# Side-chain swaps in a nanobody against a molybdopterin synthase subunit

A loop tyrosine, met by both backbone and side chains of the starting nanobody, marks the binding site examined here. It belongs to the target, the molybdopterin synthase sulfur carrier subunit from core chlorophytes.

Target sequence: MVDVTVLFFARSRELSGTSEARISLQPGSTTKTLMQQLLSQYPQLEELQGNFVFSLNQEYLGVDEEQQLKSGDEVAVIPPISGG

Starting nanobody (VHH): QVQLVESGGGLVQPGGSLRLSCAASGSISRIDAMGWYRQAPGEQRESVASMDFFGNTKYADSVKGRFTISRDNAKNTVALQMNSLKPEDTAVYYCHALRFGRDPDYHYWGQGTQVTVSS

A model of the two together, with the target as the first chain:
Amino acid sequence: MVDVTVLFFARSRELSGTSEARISLQPGSTTKTLMQQLLSQYPQLEELQGNFVFSLNQEYLGVDEEQQLKSGDEVAVIPPISGG
Amino acid sequence: QVQLVESGGGLVQPGGSLRLSCAASGSISRIDAMGWYRQAPGEQRESVASMDFFGNTKYADSVKGRFTISRDNAKNTVALQMNSLKPEDTAVYYCHALRFGRDPDYHYWGQGTQVTVSS
């Protein structure tokens, strides 16, 4: 299993109801696999769909960028600063 | 740690223009928003303009239509084009950067650049 820490900030923290989560994934899982799992577990995040990005270990990922995950990775859900 | 360096302040007559620039350096792998604040003598520091990583902007009502913020995310720079300047725009202008954190968020400030609008 691949164990990652997911961080939620600002609007994503409000919508998820937590500041962080530990997520276990199958070996070979990617940031796209993680995105799908997060939307399933935290469906309120759909409000931000198309308007948030991941950062992997403090580095932004591009909109189509997919990276393999390894245990100990830290993924942040970065929302826009303008919520309304 | 992030260091912010402003430039472009000065003395200008009412109706004039100035362009402020700010560059971030140091350990800057992720900056979630950049912007400008200002503080006039005897007043609290106030937000003037900001732009997040996605290009969403916010402006203070007092500067809408006169000021334009722009950002180069690849170079971690932000600029503020200030047109139609008024005496009430006189203040020290501070570059600001925000990085979301685990509570609290990280806020980084420049040293400030003086803008004076006077006849």
């Amino acid at each position: 299993m691949v164990d990652v820490t997911v961080l939620f900030f600002a609007r994503s923290r409000e919508l998820s109801g937590t500041s962080e989560a530990r997520i276990s994934l199958q070996p070979g899982s990617t940031t796209k696999t993680l995105m799908q799992q997060l939307l399933s577990q935290y469906p309120q995040l759909e409000e931000l769909q198309g308007n948030f990005v991941f950062s992997l270990n403090q580095e932004y990922l591009g909109v189509d960028e997919e990276q393999q995950l390894k245990s100990g990775d830290e993924v942040a859900v970065i929302p826009p600063i303008s919520g309304g | 740690q992030v260091q912010l360096v402003e430039s472009g302040g000065g003395l200008v007559q009412p109706g004039g223009s100035l362009r402020l620039s700010c560059a971030a350096s140091g350990s800057i792998s992720r900056i979630d928003a950049m912007g400008w604040y200002r503080q006039a003598p005897g007043e609290q520091r106030e937000s003037v303009a900001s732009m997040d990583f996605f290009g969403n902007t916010k402006y203070a009502d007092s500067v809408k239509g006169r000021f334009t913020i722009s950002r180069d995310n690849a170079k971690n720079t932000v600029a503020l084009q200030m047109n139609s300047l008024k005496p009430e725009d006189t203040a020290v202008y501070y570059c600001h950067a925000l990085r979301f954190g685990r509570d609290p968020d990280y806020h980084y400030w420049g040293q400030g650049t003086q803008v004076t609008v006077s006849s």

All structures and outcomes here come from computed predictions, not from measurements of affinity. Residues are numbered sequentially along each chain, without an antibody numbering scheme.

The binder's first antigen-binding loop, CDR1, meets that tyrosine, target Tyr60. CDR2 reaches the target's C-terminal tail, and CDR3 lies across the strands around target Phe9. Each variant is compared with the parent, the best design so far, and a swap is carried forward only if it improves the prediction.

## The CDR3 and CDR2 side chains around target Ile78

Phe100→Met replaces a CDR3 ring that rests on target Phe9, Ala10, Ile78 and Pro79. With methionine installed, the binder is predicted to be superior, and it becomes the parent. Met100 keeps target Phe9 and Ile78 and reaches Ile81, which binder Ala33 releases. A flexible chain probably follows this nonpolar surface more closely.

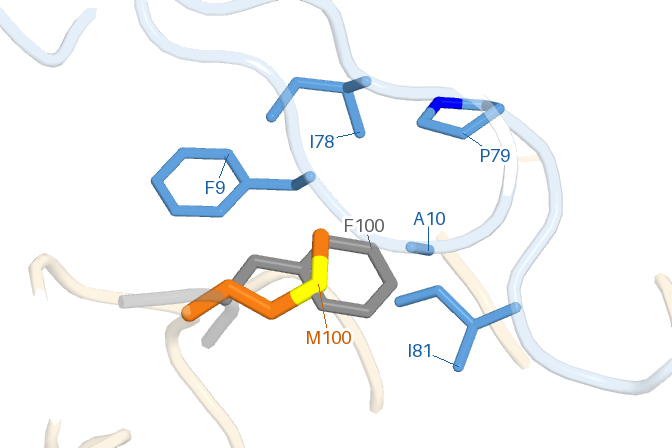
Phe100→Met is shown with the old side chain gray, the new one orange, and target Phe9, Ala10, Ile78, Pro79 and Ile81 blue. Only one of the repeated predictions is pictured each time, with dashes for its possible hydrogen bonds; the text goes by what most predictions agree on, which may be fewer bonds.

Phe53→Ile alters a CDR2 residue lying against target Val53 and Tyr60. Predicted binding goes up relative to the parent, and the swap is kept. Ile53 retains only target Tyr60, while binder Asp32 gains contact with target Ile78. The smaller side chain may let the neighboring loop settle closer.

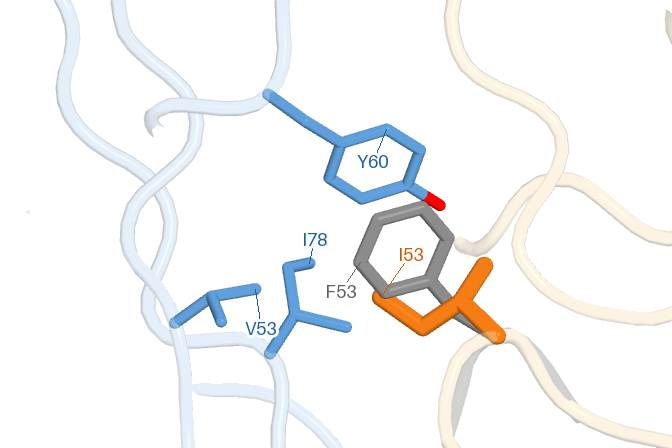
Phe53→Ile is shown beside target Val53, Tyr60 and Ile78.

Met100→Tyr puts a phenol where methionine touches target Phe9, Ile78 and Ile81. After this swap, the computed affinity is lower. Tyr100 trades target Ile81 for Ala10, and its hydroxyl may be poorly accommodated among nonpolar neighbors.

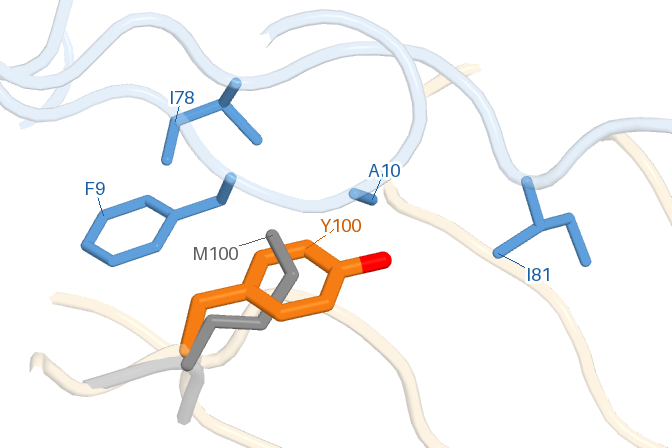
Met100→Tyr appears with target Phe9, Ala10, Ile78 and Ile81.

Phe54→Arg removes a ring nestled among target Asn51, Phe52, Val53, Ile78, Pro79 and Pro80. The resulting binder is predicted to be far inferior. Arg54 hydrogen-bonds to the backbone of target Gly50, Asn51 and Phe52 but leaves Ile78 and the prolines. The polar bonds apparently cannot repay the lost packing and the cost of desolvating a charge.

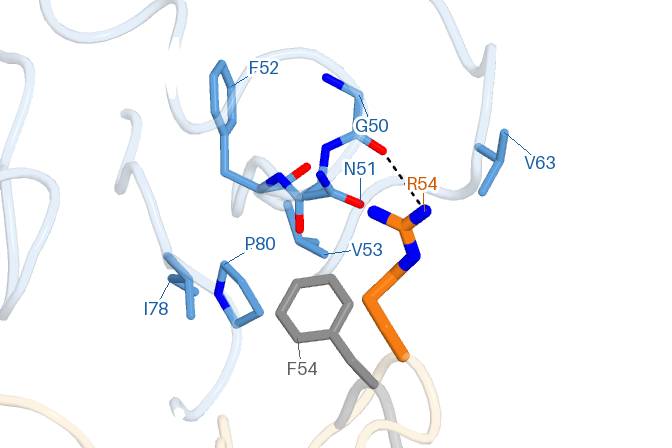
Phe54→Arg is shown among target Gly50, Asn51, Phe52, Val53, Ile78 and Pro80.

Phe54→Leu places a smaller nonpolar group in the same hollow. Modelled binding falls below the parent's. Leu54 holds target Asn51, Phe52 and Pro80 but misses Val53, Ile78 and Pro79, suggesting that the ring's breadth matters along with its hydrophobicity.

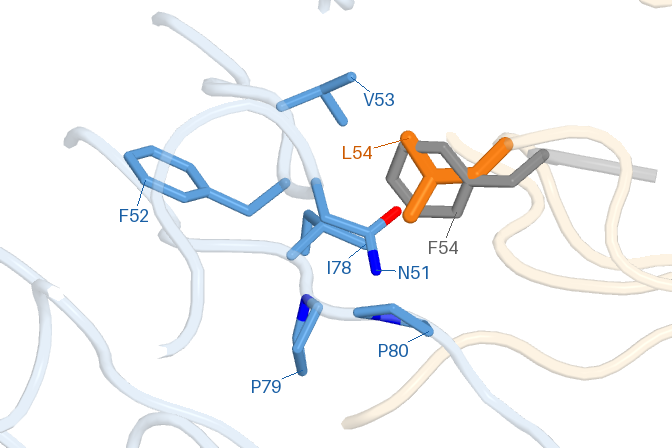
Phe54→Leu appears with target Asn51, Phe52, Val53, Ile78, Pro79 and Pro80.

## CDR1 and the base of CDR2

Asp32→Glu lengthens a residue that touches target Ile78 and hydrogen-bonds to target Tyr60 through both backbone and side chain. After the swap, predicted affinity is far lower. The variant cannot be placed reliably on the target, so its contacts are unknown. The extra methylene may upset closely spaced hydrogen bonds.

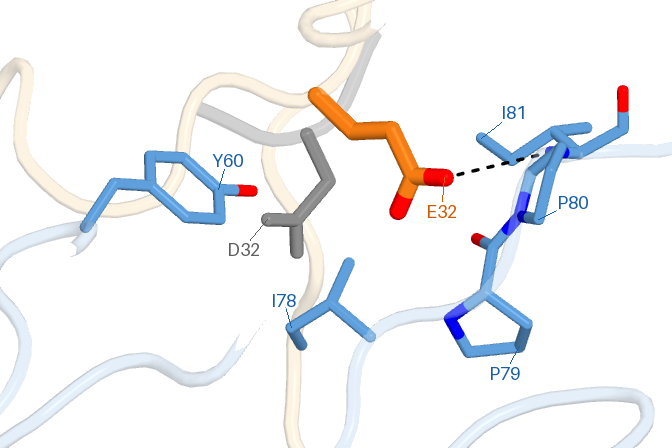
Asp32→Glu is shown with target Tyr60 and Ile78 through Ile81.

Ser50→Ile enlarges a CDR2 residue that only grazes target Gly83. With isoleucine installed, the binder is expected to be inferior. Ile50 finds no lasting partner, and its branched side chain may suit the space beside the tail less well than serine.

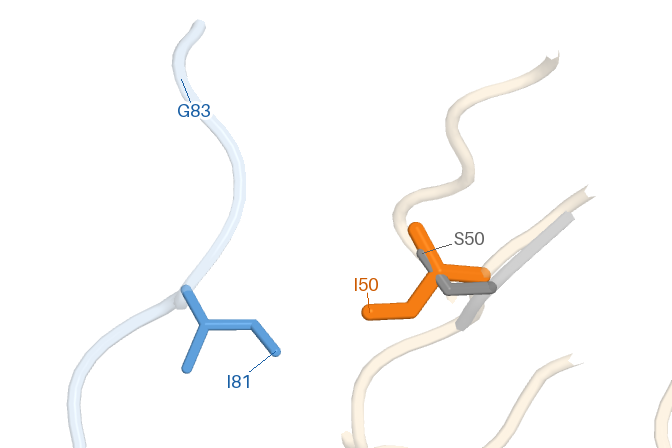
Ser50→Ile appears near target Ile81 and Gly83.

Ile28→Thr changes a CDR1 residue that has no persistent contact with the target. Predicted binding rises, and this variant becomes the parent. Thr28 also stays off the target, but binder Ser29 now meets target Glu59 and binder Asp52 meets target Ile81, while binder Arg30 leaves target Ile78. The benefit is presumably indirect, perhaps through loop shape.

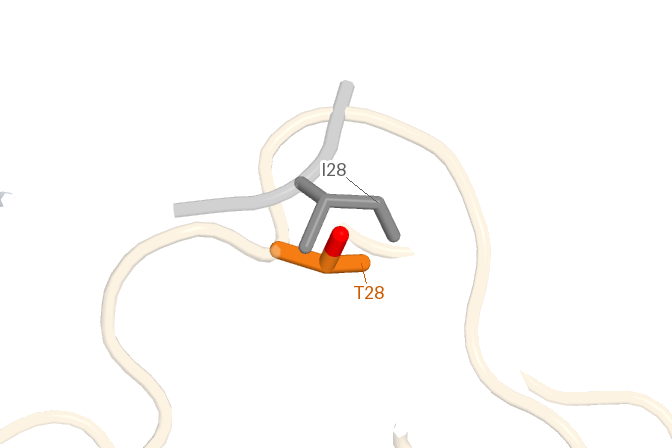
Ile28→Thr is shown with no target residue near enough to draw.

## CDR3 along the target's strands and tail

Met100→Trp brings a large ring to the contact with target Phe9, Ile78 and Ile81. Computed affinity is about the same, so methionine stays. Trp100 loses target Ile81 but adds Ala10 and Pro79, and its broad face may offset the loss.

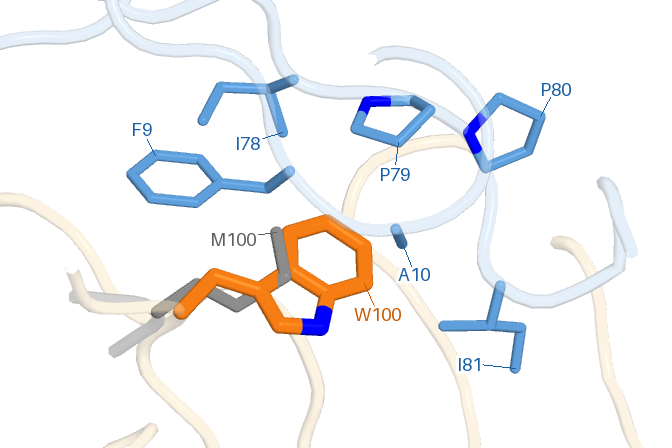
Met100→Trp appears with target Phe9, Ala10 and Ile78 through Ile81.

Leu98→Val shortens a residue that brushes target Ile81 and Gly84. The valine variant is predicted to be an inferior binder. Val98 makes no stable contact with the target, so leucine may provide useful reach toward the tail or support for CDR3.

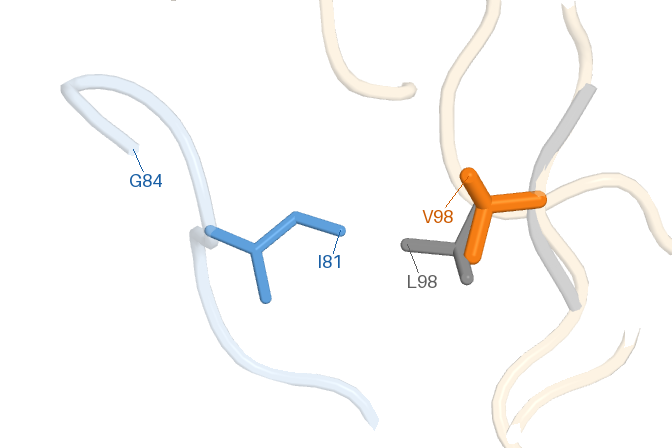
Leu98→Val is shown near target Ile81 and Gly84.

Arg102→Tyr replaces a side chain that lies on target Leu7 and forms salt bridges with Glu20 and Glu74. Modelled binding drops far below the parent's. Tyr102 touches target Leu7, Ser19 and Glu20 and hydrogen-bonds to Glu20. The rigid ring seems to offer too little in return for the lost charge pairing.

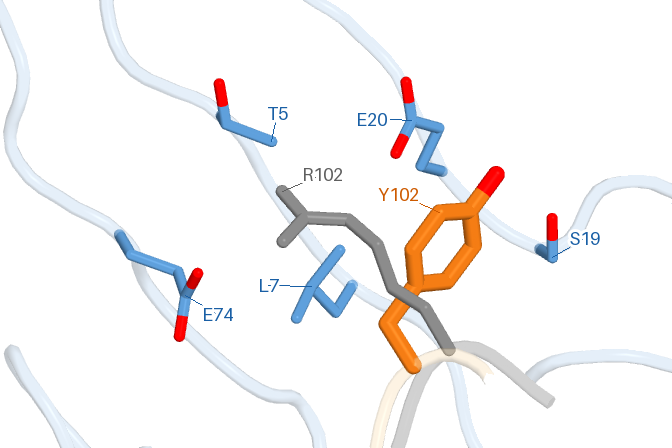
Arg102→Tyr appears with target Thr5, Leu7, Ser19, Glu20 and Glu74.

Met100→Phe restores the starting residue where methionine spans target Phe9, Ile78 and Ile81. After this reversal, predicted affinity is lower. The ring regains target Ala10 and Pro79 and loses Ile81. Tryptophan has the same partners without the penalty, so these contacts alone do not explain the difference.

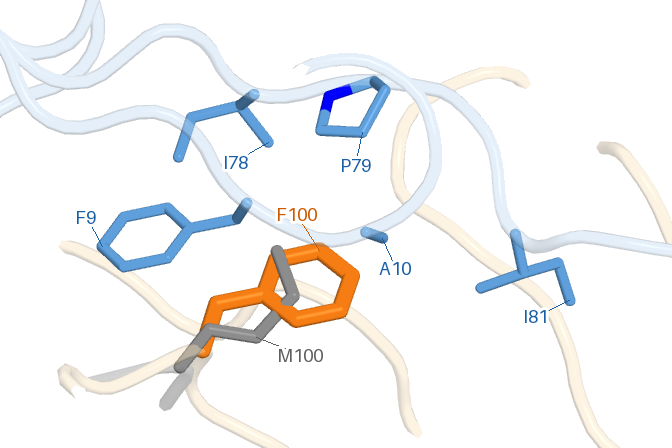
Met100→Phe is shown with target Phe9, Ala10, Ile78, Pro79 and Ile81.

## The rim at the target's tail and Gln58 loop

Thr57→Val removes a hydroxyl from a CDR2 residue with no regular target partner. With valine installed, the binder is predicted to be equivalent, and threonine stays. Val57 only skims target Ser82 and Gly83, probably too lightly to matter.

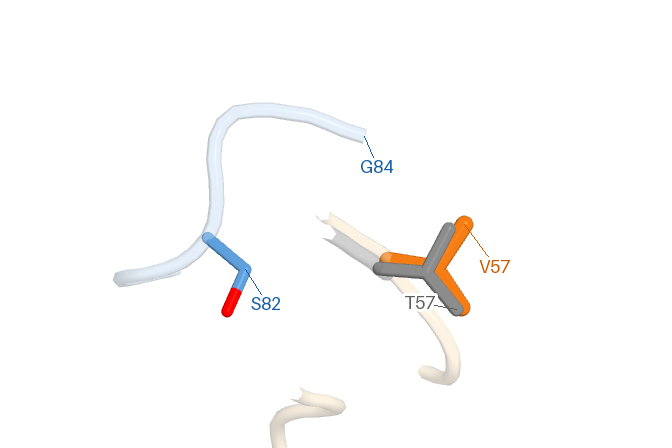
Thr57→Val appears near target Ser82 and Gly84.

Ser29→Asn changes a CDR1 residue that hydrogen-bonds to the backbone of target Gln58 and leans on Glu59. Computed binding is flat, and the parent is retained. Asn29 preserves these interactions, suggesting that either small polar side chain serves.

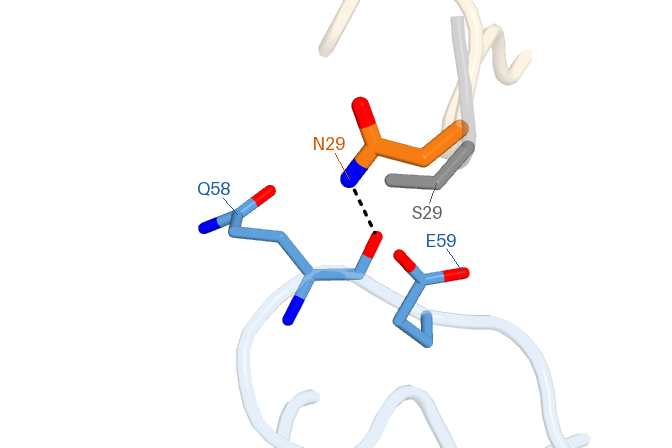
Ser29→Asn is shown beside target Gln58 and Glu59.

Ser50→Trp replaces a serine that, in the current parent, touches target Gly83 and hydrogen-bonds to its backbone. Expected affinity is lower after the swap. Trp50 lies against target Ile81 and Ser82 instead. As with isoleucine, a bulky group appears to fit poorly beside the tail.

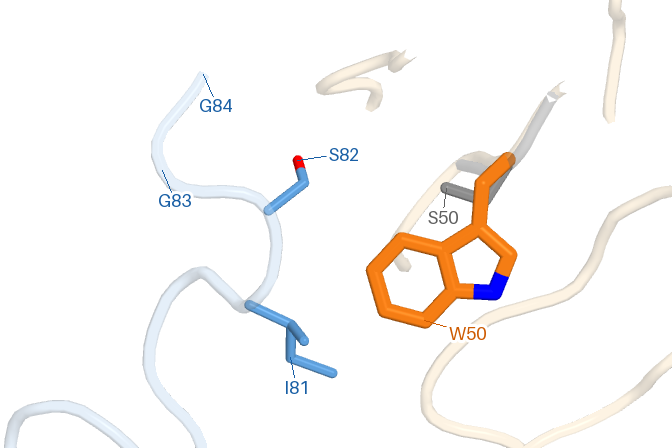
Ser50→Trp appears with target Ile81, Ser82, Gly83 and Gly84.

## From the target's Phe9 patch to its Gln58 loop

Met100→Tyr, now in the parent carrying Thr28, again replaces the contact with target Phe9, Ile78 and Ile81. This binder is predicted to be far inferior. Tyr100 again trades target Ile81 for Ala10. Binder Ser29 also leaves target Glu59, and binder Arg30 and Ser50 lose their hydrogen bonds to the target, suggesting a disturbance that spreads across the interface.

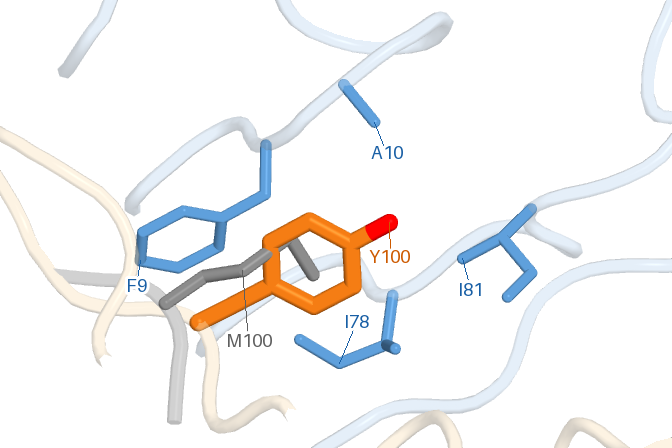
Met100→Tyr is shown among target Phe9, Ala10, Ile78 and Ile81.

Arg102→Ile removes the arginine that rests on target Leu7 and pairs with Glu20 and Glu74. Predicted binding is level with the parent's, so arginine remains. Ile102 contacts target Leu7, Phe9 and Ser19. Nonpolar packing against Phe9, which tyrosine at this position lacks, may compensate for the salt bridges.

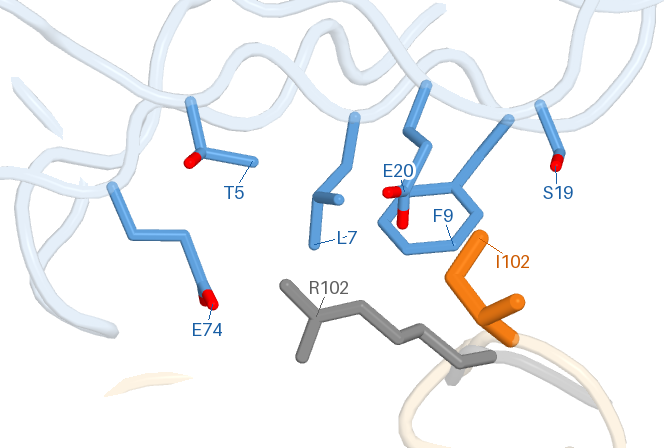
Arg102→Ile appears with target Leu7, Phe9, Ser19, Glu20 and Glu74.

Ser29→Tyr puts a ring where serine engages the target's Gln58 backbone and Glu59. After the swap, modelled affinity is lower. Tyr29 loses the hydrogen bond and makes only glancing contact with target Gln58, probably because its hydroxyl sits too far out to replace serine's.

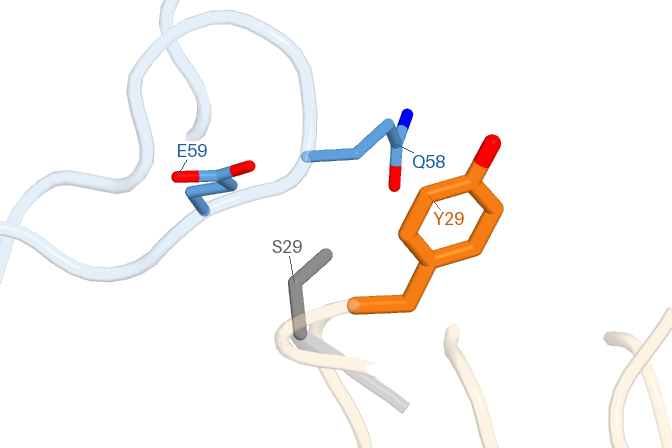
Ser29→Tyr is shown beside target Gln58 and Glu59.

## The interface as a whole

The best design carries Ile28→Thr + Phe53→Ile + Phe100→Met. It is predicted to bind far better than the starting nanobody, and its interface is modelled with confidence.

Final sequence: QVQLVESGGGLVQPGGSLRLSCAASGSTSRIDAMGWYRQAPGEQRESVASMDIFGNTKYADSVKGRFTISRDNAKNTVALQMNSLKPEDTAVYYCHALRMGRDPDYHYWGQGTQVTVSS

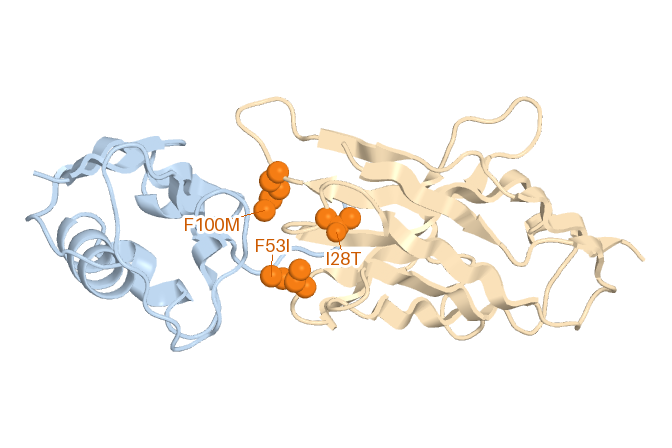
The final complex is shown with the target pale blue, the binder pale orange, and the changed side chains Thr28, Ile53 and Met100 as orange spheres.

The predictions favor a binder that holds the target's Gln58–Tyr60 loop with hydrogen bonds from CDR1 residues 29 to 32. That calls for serine or asparagine at 29 and aspartate at 32, with threonine preferred to isoleucine just off the interface at 28. Along the target's tail, binder Ser50 and Asp52 bond to the backbone, and leucine is preferred to valine at 98.

The target's hydrophobic surface favors specific shapes on the binder: isoleucine at 53 against target Tyr60, phenylalanine at 54 between target Phe52 and the prolines, and methionine at 100 across target Phe9, Ile78 and Ile81, with tryptophan a comparable alternative. Binder position 102 can use either arginine's salt bridges or isoleucine's packing.

The predictions weigh against tyrosine at binder positions 29, 100 and 102, phenylalanine at 100, bulky residues at 50, arginine or leucine at 54, and even the small extension from aspartate to glutamate at 32.